A minibinder for a Phycisphaerales pyrophosphokinase

The starting design was a helical minibinder of 72 residues, lying with its first and third helices against a loop-rich patch of its target, 2-amino-4-hydroxy-6-hydroxymethyldihydropteridine pyrophosphokinase from Phycisphaerales. Every structure and outcome here came from computer prediction, and nothing was measured.

The target: MVIQTPPNPILACIALGSNMGDSHTHLSQACDAMDELPGTRLVHRSRFIKTQPVGPINQAVFLNAAVVMETNLSPSGLLKSLNAIELKHGRDDLTSRVKWGPRPLDLDIIFYDSLVYDEEDLVIPHPLMHERWFVLKPLAEIVPDWVHPILGLTVVQMLDNVKP

The starting binder: DQEERDEISAQFFRVEEFYVNRARSEKAKDLIRKAYEEALEAMKAASPEEMRRILLRAAGEFARLAEASRRE

The predicted pose of the binder on its target:
């Protein structure tokens, strides 16, 4: 018997990045994994955006994206789930002997509804997201009018004040 | 317009308050407060669009100061 559902789902924004191995596959698989988390589904997915590394000598290409999810996971529960997804991709691409290797997949919680969350291991909104074109650009594609609960500015307003 | 400027100023105070509370040292708190006052002075001659730019730049500085103090 279904007695009730919450009046509004919790919406969270996640930034994704990959610059190692098959970046497109890493991001695609991460989206699928997040969509399969308990009590969770993706409701918006941005395009994968190629982002420019520093200087023409660097030939590494970063891929970035953002998603919006509905979730029943708490902020800390969501963080643990995202970390597990990251670790799976790290095991697939890196040997245990690589001391200084970058991780092939980064997943960051950017927003969790209008929550301001400040714990040792997790700060929401992500404290420097407003300076990161590679976060703001894909977010603006899917949630241009989302308001930063601390800064009081929309994603588009923050994007207009950052350079690629 | 003055109403928009007042809203930005109020929001900027809340931003400063958040990062002062997040900082773990009195030195970092004092640096954030000083940066806030300097930014607030710059806002006196600024349009609302310019005030938002100043706010965003200052917020980045506050965040860096607070994070640095949490690693000490």
């Amino acid at each position: 018997m279904v007695i009730q559902t919450p009046p509004n789902p919790i919406l969270a924004c996640i930034a994704l990045g990959s610059n190692m191995g098959d970046s497109h596959t890493h991001l695609s698989q991460a989206c699928d994994a997040m969509d399969e988390l308990p009590g969770t589904r993706l409701v918006h997915r941005s395009r994968f955006i190629k982002t420019q590394p520093v200087g023409p000598i660097n030939q590494a290409v970063f891929l970035n994206a953002a998603v919006v999810m509905e979730t029943n996971l708490s902020p800390s529960g969501l963080l643990k789930s995202l970390n597990a997804i990251e670790l799976k991709h790290g095991r697939d691409d890196l040997t245990s002997r690589v001391k200084w290797g970058p991780r092939p997949l980064d997943l960051d919680i950017i927003f969790y509804d209008s929550l301001v969350y400040d714990e040792e291991d997790l700060v929401i909104p992500h404290p420097l997201m407003h300076e990161r074109w590679f976060v703001l650009k894909p977010l603006a594609e899917i949630v241009p009018d989302w308001v930063h609960p601390i800064l009081g500015l929309t994603v588009v307003q923050m994007l207009d004040n950052v350079k690629p | 317009d003055q109403e928009e400027r007042d809203e930005i100023s109020a929001q900027f105070f809340r931003v400063e308050e958040f990062y002062v509370n997040r900082a773990r040292s009195e030195k970092a708190k004092d640096l954030i407060r000083k940066a806030y006052e300097e930014a607030l002075e710059a806002m006196k001659a600024a349009s609302p669009e310019e005030m938002r730019r100043i706010l965003l730049r200052a917020a980045g500085e506050f965040a860096r100061l607070a994070e640095a103090s949490r690693r000490e």

Throughout, residues numbered above 100 belong to the target, and all others to the binder. On helix 1, Q11 hydrogen-bonded to the backbone of I150, V15 rested on I150 and L151, and F18 lay against V116 and I150. Further along, R22 and R24 formed salt bridges with D118 and E120, respectively. On helix 3, L56 nestled among H130, L153, M158 and N161, the backbones of L56 and G60 hydrogen-bonded to H130, and R64 paired with E131. Each mutant was made from, and compared with, the best design so far, which we will call the template.

1. The first mutant was Y19W+R24N+L56V. Y19, on helix 1, had grazed P127, the loop residue R24 had paired with E120, and L56 had filled the niche beside H130. The mutant was predicted to bind more weakly and was set aside. W19 now leaned on P127, but N24 lost the salt bridge and V56 kept only its backbone hydrogen bond. Valine was probably too short for the niche, though the blame could not be assigned to one mutation.

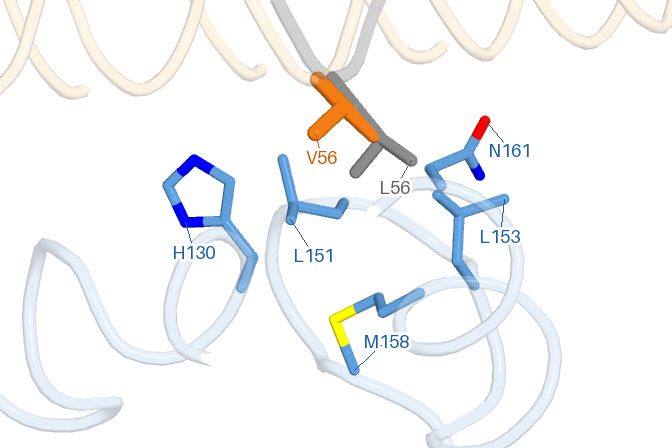
L56V, with the old side chain in gray, the new in orange, and target residues H130, L151, L153, M158 and N161 in blue. Dashes in these pictures mark polar contacts in a single prediction; some don't hold up in repeat predictions, and the text doesn't count them.

2. R64H replaced the helix 3 arginine that formed a salt bridge with E131. Predicted binding weakened, so arginine stayed. Histidine only brushed L128 and E131, and the backbone bond from L56 to H130 disappeared too. A shorter, mostly neutral side chain was presumably a poor partner for that glutamate.

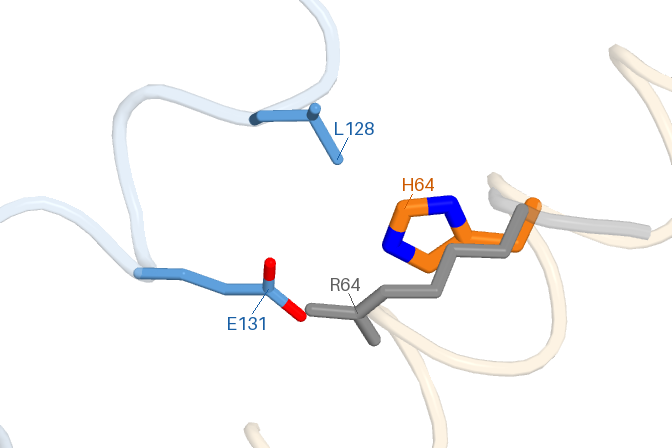
R64H beside target residues L128 and E131.

3. Next came Y19I+L56G+A63V. Y19 and A63 had both skimmed P127, with A63 also near L128, while L56 had sat between H130 and M158. This mutant was predicted to bind far more weakly and was dropped. It could not be placed reliably on the target, so there were no new contacts to read. Glycine may have both emptied the niche and loosened helix 3, but its effect was not isolated.

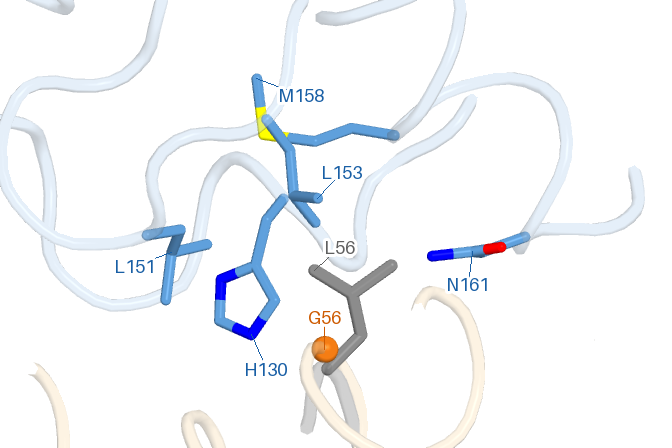
L56G among target residues H130, L153, M158 and N161.

4. L55A shortened a helix 3 leucine that made only glancing contact with L151. Binding was computed to be far weaker, and the template stood. Alanine had no lasting contact with the target, and Q11 came away from G152. Those small losses hardly explained the drop; perhaps L55 helped hold the binder's own helices in position.

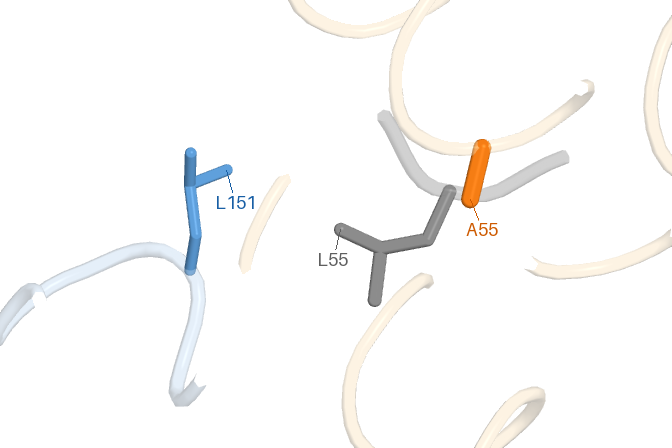
L55A next to target residue L151.

5. Q11L+R53K+G60A changed the glutamine bonded to the I150 backbone, the arginine resting on N161, and the glycine bonded to H130. The prediction was for much weaker binding, with no dependable placement, and none of these was kept. A leucine side chain could not supply glutamine's hydrogen bond, and a methyl group at position 60 might have crowded H130. Either could have contributed.

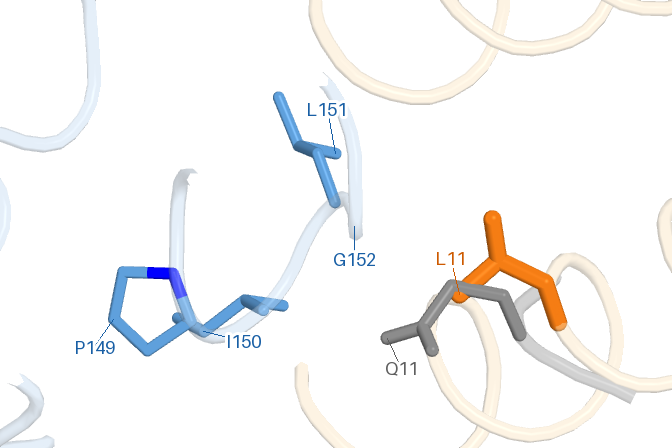
Q11L by target residues P149, I150, L151 and G152.

6. R53E reversed the charge of the helix 3 residue lying against N161. It was predicted to bind about as tightly as the template, which remained in place. Glutamate scarcely reached N161, and G60 lost its bond to H130, while A63 settled onto L128. Charge at position 53 seemed to matter little, which made sense beside a neutral asparagine.

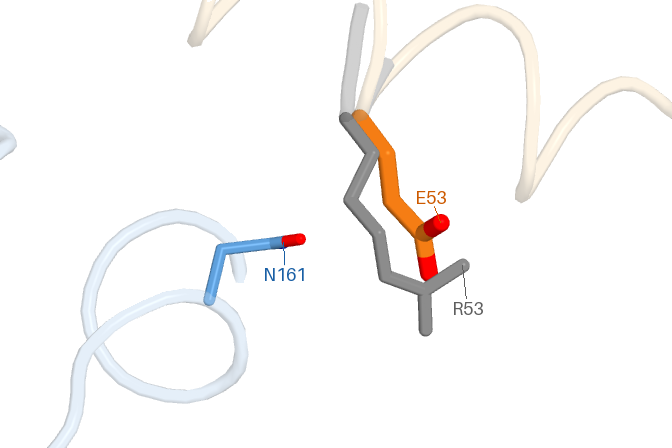
R53E near target residue N161.

7. In R24H+R53K+A66R, the old residues were the arginine paired with E120, the arginine on N161, and a helix 3 alanine with no stable contact. This mutant was predicted to bind more tightly, and it became the template with all three mutations. H24 gave up E120 and R22 left V123, while K53 still lay on N161 and R66 formed a salt bridge with D118. That new pairing was a plausible source of the gain, although A66R was never tested alone.

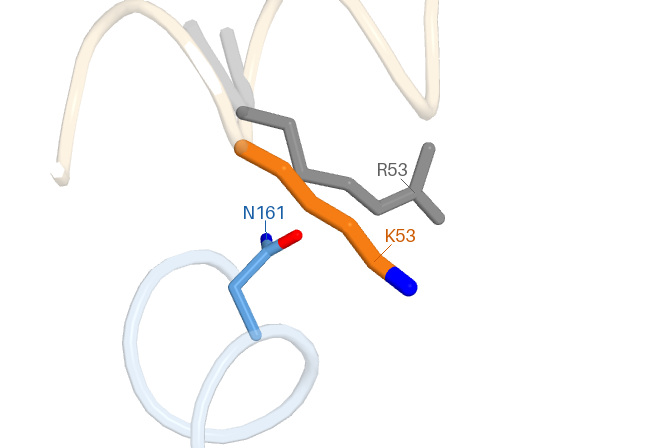
R53K near target residue N161.

8. V15I+K44R+L56A altered the valine on L151, a helix 2 lysine that did not engage the target, and the leucine in the niche. Modelled binding was weaker, and the mutant was discarded. I15 still met L151 and R44 found no partner, whereas A56 retained only the backbone bond to H130. As with valine, lost nonpolar contact at position 56 looked the likeliest cause.

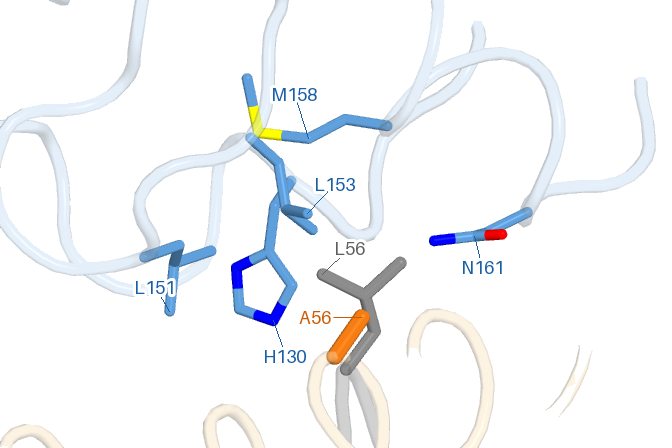
L56A with target residues H130, L153, M158 and N161.

9. Then came Q11N+A59H+R64K. In this template, Q11 bonded to the L151 backbone, A59 on helix 3 lightly touched H130 and L151, and R64 lay across L128 while pairing with E131. The mutant was expected to bind far more weakly and went no further. Its position on the target was uncertain. Histidine may have been too bulky at 59, or lysine a poor substitute at 64.

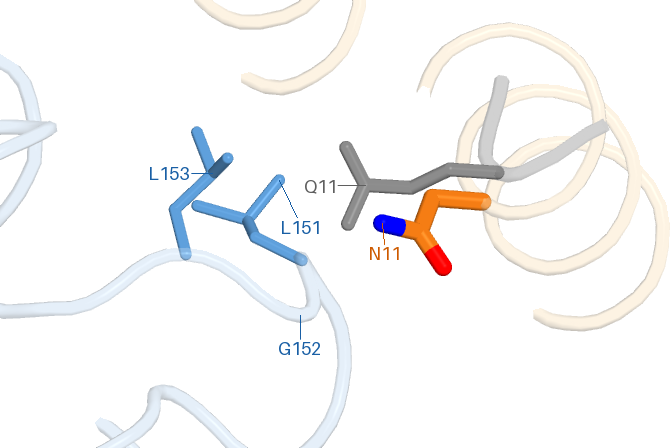
Q11N alongside target residues L151, G152 and L153.

10. R22K+L56M+R64Y replaced an arginine by now only grazing D118, the niche leucine, and the partner of E131. Predicted binding fell sharply, leaving the template unchanged. K22 still grazed D118 and M56 reproduced leucine's contacts, but Y64 held neither L128 nor E131. Together with R64H, this pointed toward the loss of R64, without clearing the other two mutations.

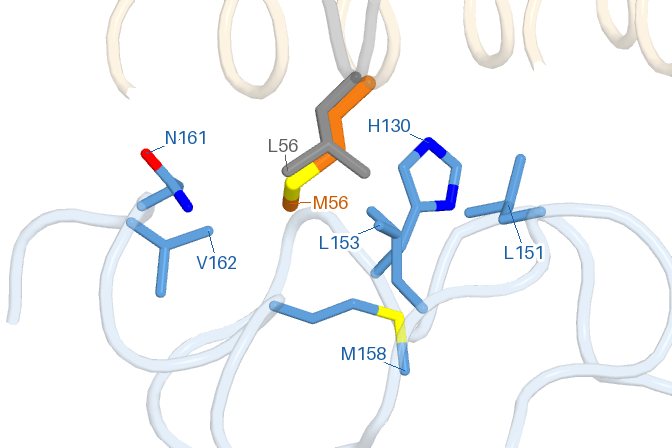
L56M amid target residues H130, L153, M158 and N161.

11. A63V enlarged a helix 3 alanine that just reached P127 and L128. The mutant was predicted to bind more tightly and took over as the template. Valine now sat against L128. Because this mutation came alone, it earned the credit, probably because its extra methyl groups closed a small gap beside the target's leucine. It had also appeared in mutant 3, where its companions may have masked any benefit.

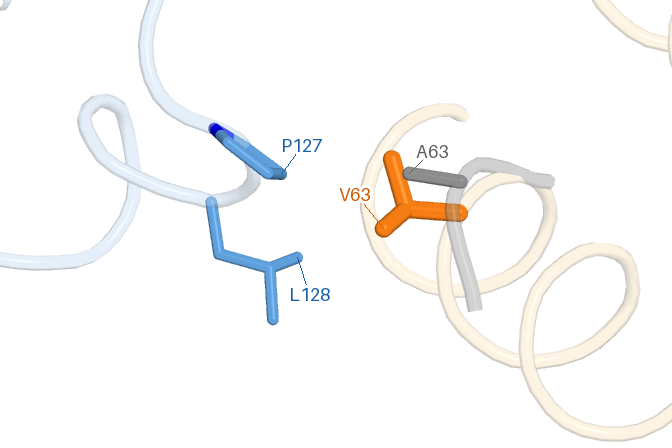
A63V facing target residues P127 and L128.

12. Q11N, now by itself, shortened the glutamine that bonded to the I150 backbone and lay along L151 and G152. Predicted binding was essentially unchanged, and Q11 was retained. Asparagine gave up that close fit but hydrogen-bonded to the backbone of L151 instead. Either amide apparently suited this loop, suggesting that the trouble in mutant 9 lay with the other mutations.

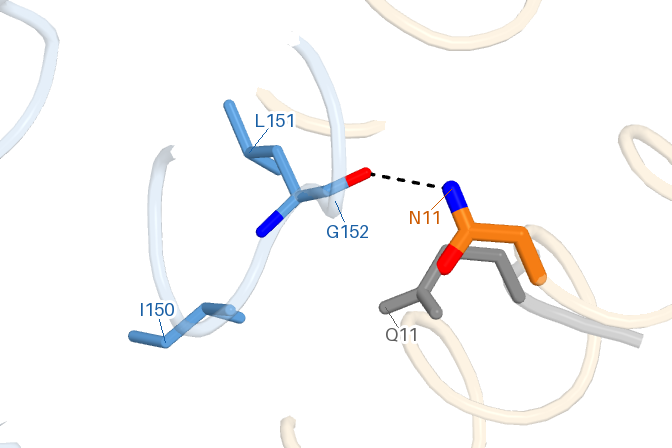
Q11N against target residues I150, L151 and G152.

13. Y19M removed a helix 1 ring that, in this template, only skimmed I150. The mutant was computed to bind more weakly, so tyrosine stayed. Methionine made no persistent contact, R22 moved onto D118, and R64 slipped off L128. The direct contact explained little, and the ring may instead have helped set how the helices met the target.

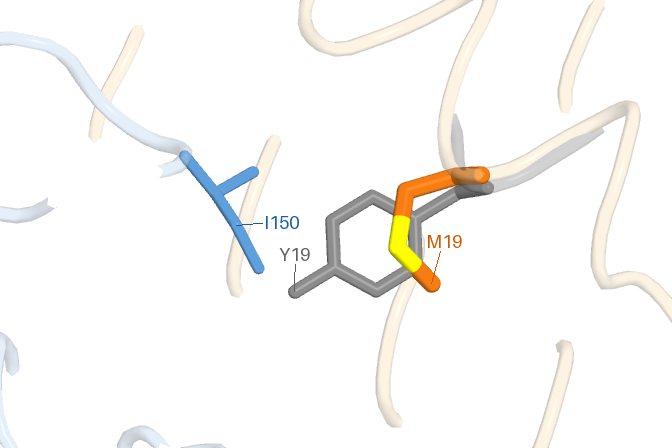
Y19M close to target residue I150.

14. F18K+K53Q+L56F changed the ring lying on V116 and I150, a lysine brushing N161, and the leucine beside H130. Far weaker binding was predicted, and the template held. No trustworthy bound arrangement emerged. A charge facing two nonpolar residues could have been costly, as could a rigid ring in leucine's niche, but these possibilities could not be separated.

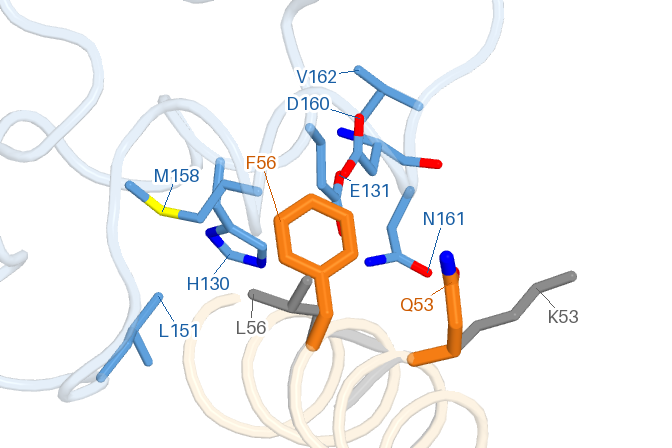
L56F+K53Q, laid onto the template's pose, with target residues including H130, M158 and N161.

15. F18H put a smaller, more polar ring in place of the phenylalanine on V116 and I150. It made no appreciable difference to predicted binding, and the template kept F18. Histidine stayed against I150 but lost V116. A flat ring covering I150 therefore seemed sufficient here.

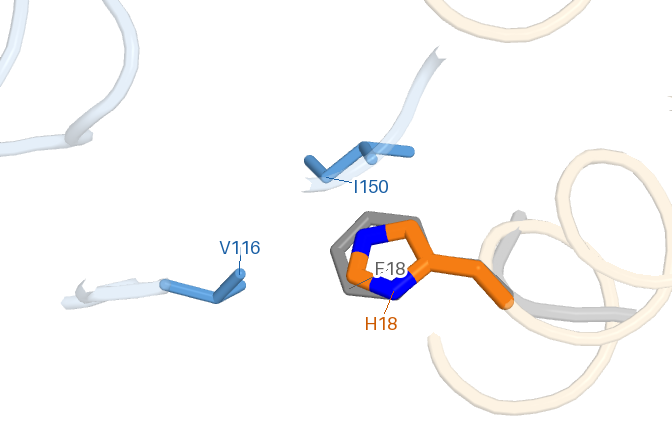
F18H with target residues V116 and I150.

16. F18Y+K53P+R64A altered the same ring, the lysine at the edge of N161, and the arginine spanning L128 and E131. This combination was predicted to bind far more weakly and was left behind. Y18 preserved the ring's contacts and P53 met N161, but A64 lost both partners. V63 also left L128, and L56 lost its bond to H130. Removing R64 probably hurt, and proline may have distorted helix 3 as well.

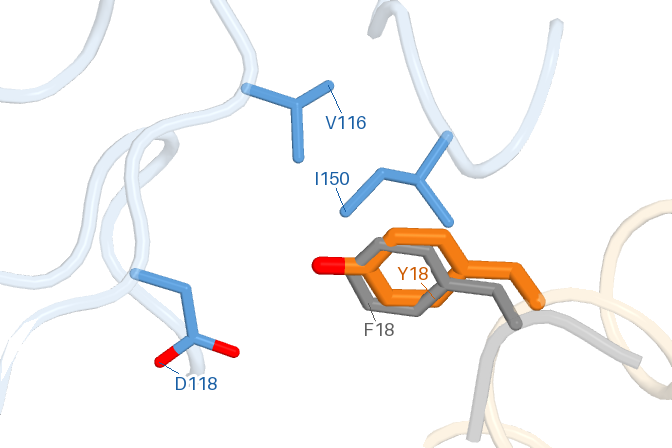
F18Y beside target residues V116, D118 and I150.

17. Q11I+L56H+R66K replaced the glutamine bonded to I150, the niche leucine, and the arginine paired with D118. Computed binding was weaker, and nothing was carried forward. I11 lost the hydrogen bond and merely brushed L151. H56 kept leucine's contacts, reached E131 and added a bond to the H130 backbone. K66 preserved the salt bridge, but the binder's E67 came close to the like-charged D118. That repulsion, the lost bond or the cost of burying a polar ring may have outweighed the added contacts.

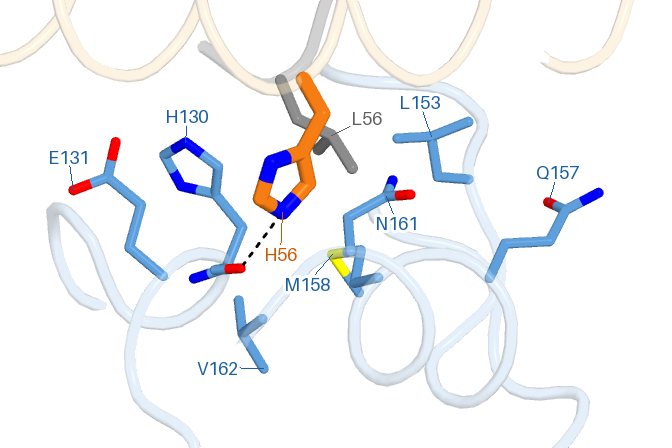
L56H among target residues H130, E131, L153, M158 and N161.

18. Q11N+F18H+E49A changed the glutamine on the I150 loop, the ring on V116 and I150, and a helix 3 glutamate with no regular partner. The mutant was predicted to bind about as tightly as the template and did not replace it. N11 bonded to the L151 backbone, H18 rested on I150, and A49 just reached N161. Two mutations tolerated separately thus appeared to be tolerated together.

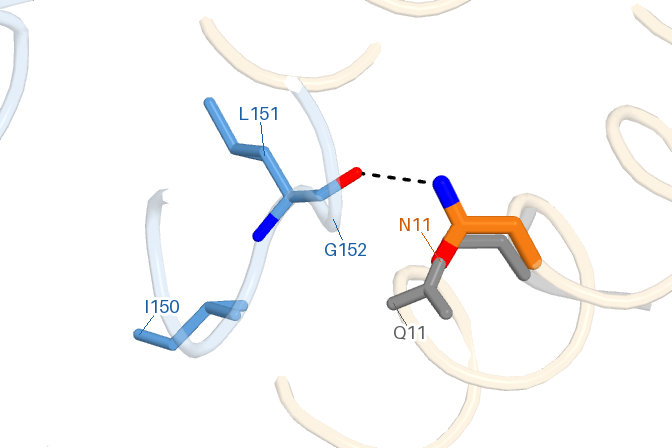
Q11N by target residues I150, L151 and G152.

The best design overall was mutant 11, carrying R24H+R53K+A63V+A66R. It was predicted to bind far more tightly than the starting design, and its interface was modelled with confidence.

Its sequence: DQEERDEISAQFFRVEEFYVNRAHSEKAKDLIRKAYEEALEAMKAASPEEMRKILLRAAGEFVRLREASRRE

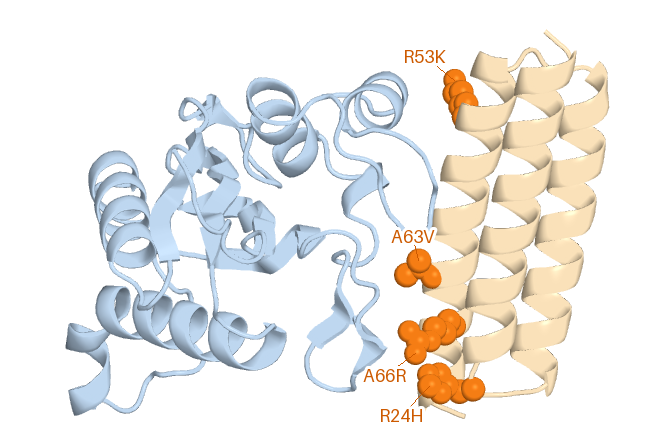
The whole final complex, with the target in pale blue, the binder in pale orange, and side chains that differ from the start as orange spheres.

So what did this target want from a binder? Along helix 3, the predictions favored valine over alanine at 63, against L128, and arginine at 64, reaching across L128 to E131. They also favored leucine at 56, in the niche formed by H130, L153, M158 and N161, although every replacement there came with other mutations. Positive charge facing D118, supplied by R22 and R66, appeared welcome, while the salt bridge to E120 could be spared.

Along helix 1, they favored an amide at 11, able to hydrogen-bond to the backbone of I150 or L151, and a ring at 18 over I150, either phenylalanine or histidine. L55 and Y19 were worth keeping despite their slight contact with the target, whereas position 53 accepted either charge. The predictions argued against replacing R64 and, less certainly, against shrinking L56, adding bulk at 59 or 60 beside H130, placing a charge at 18, or putting proline into helix 3.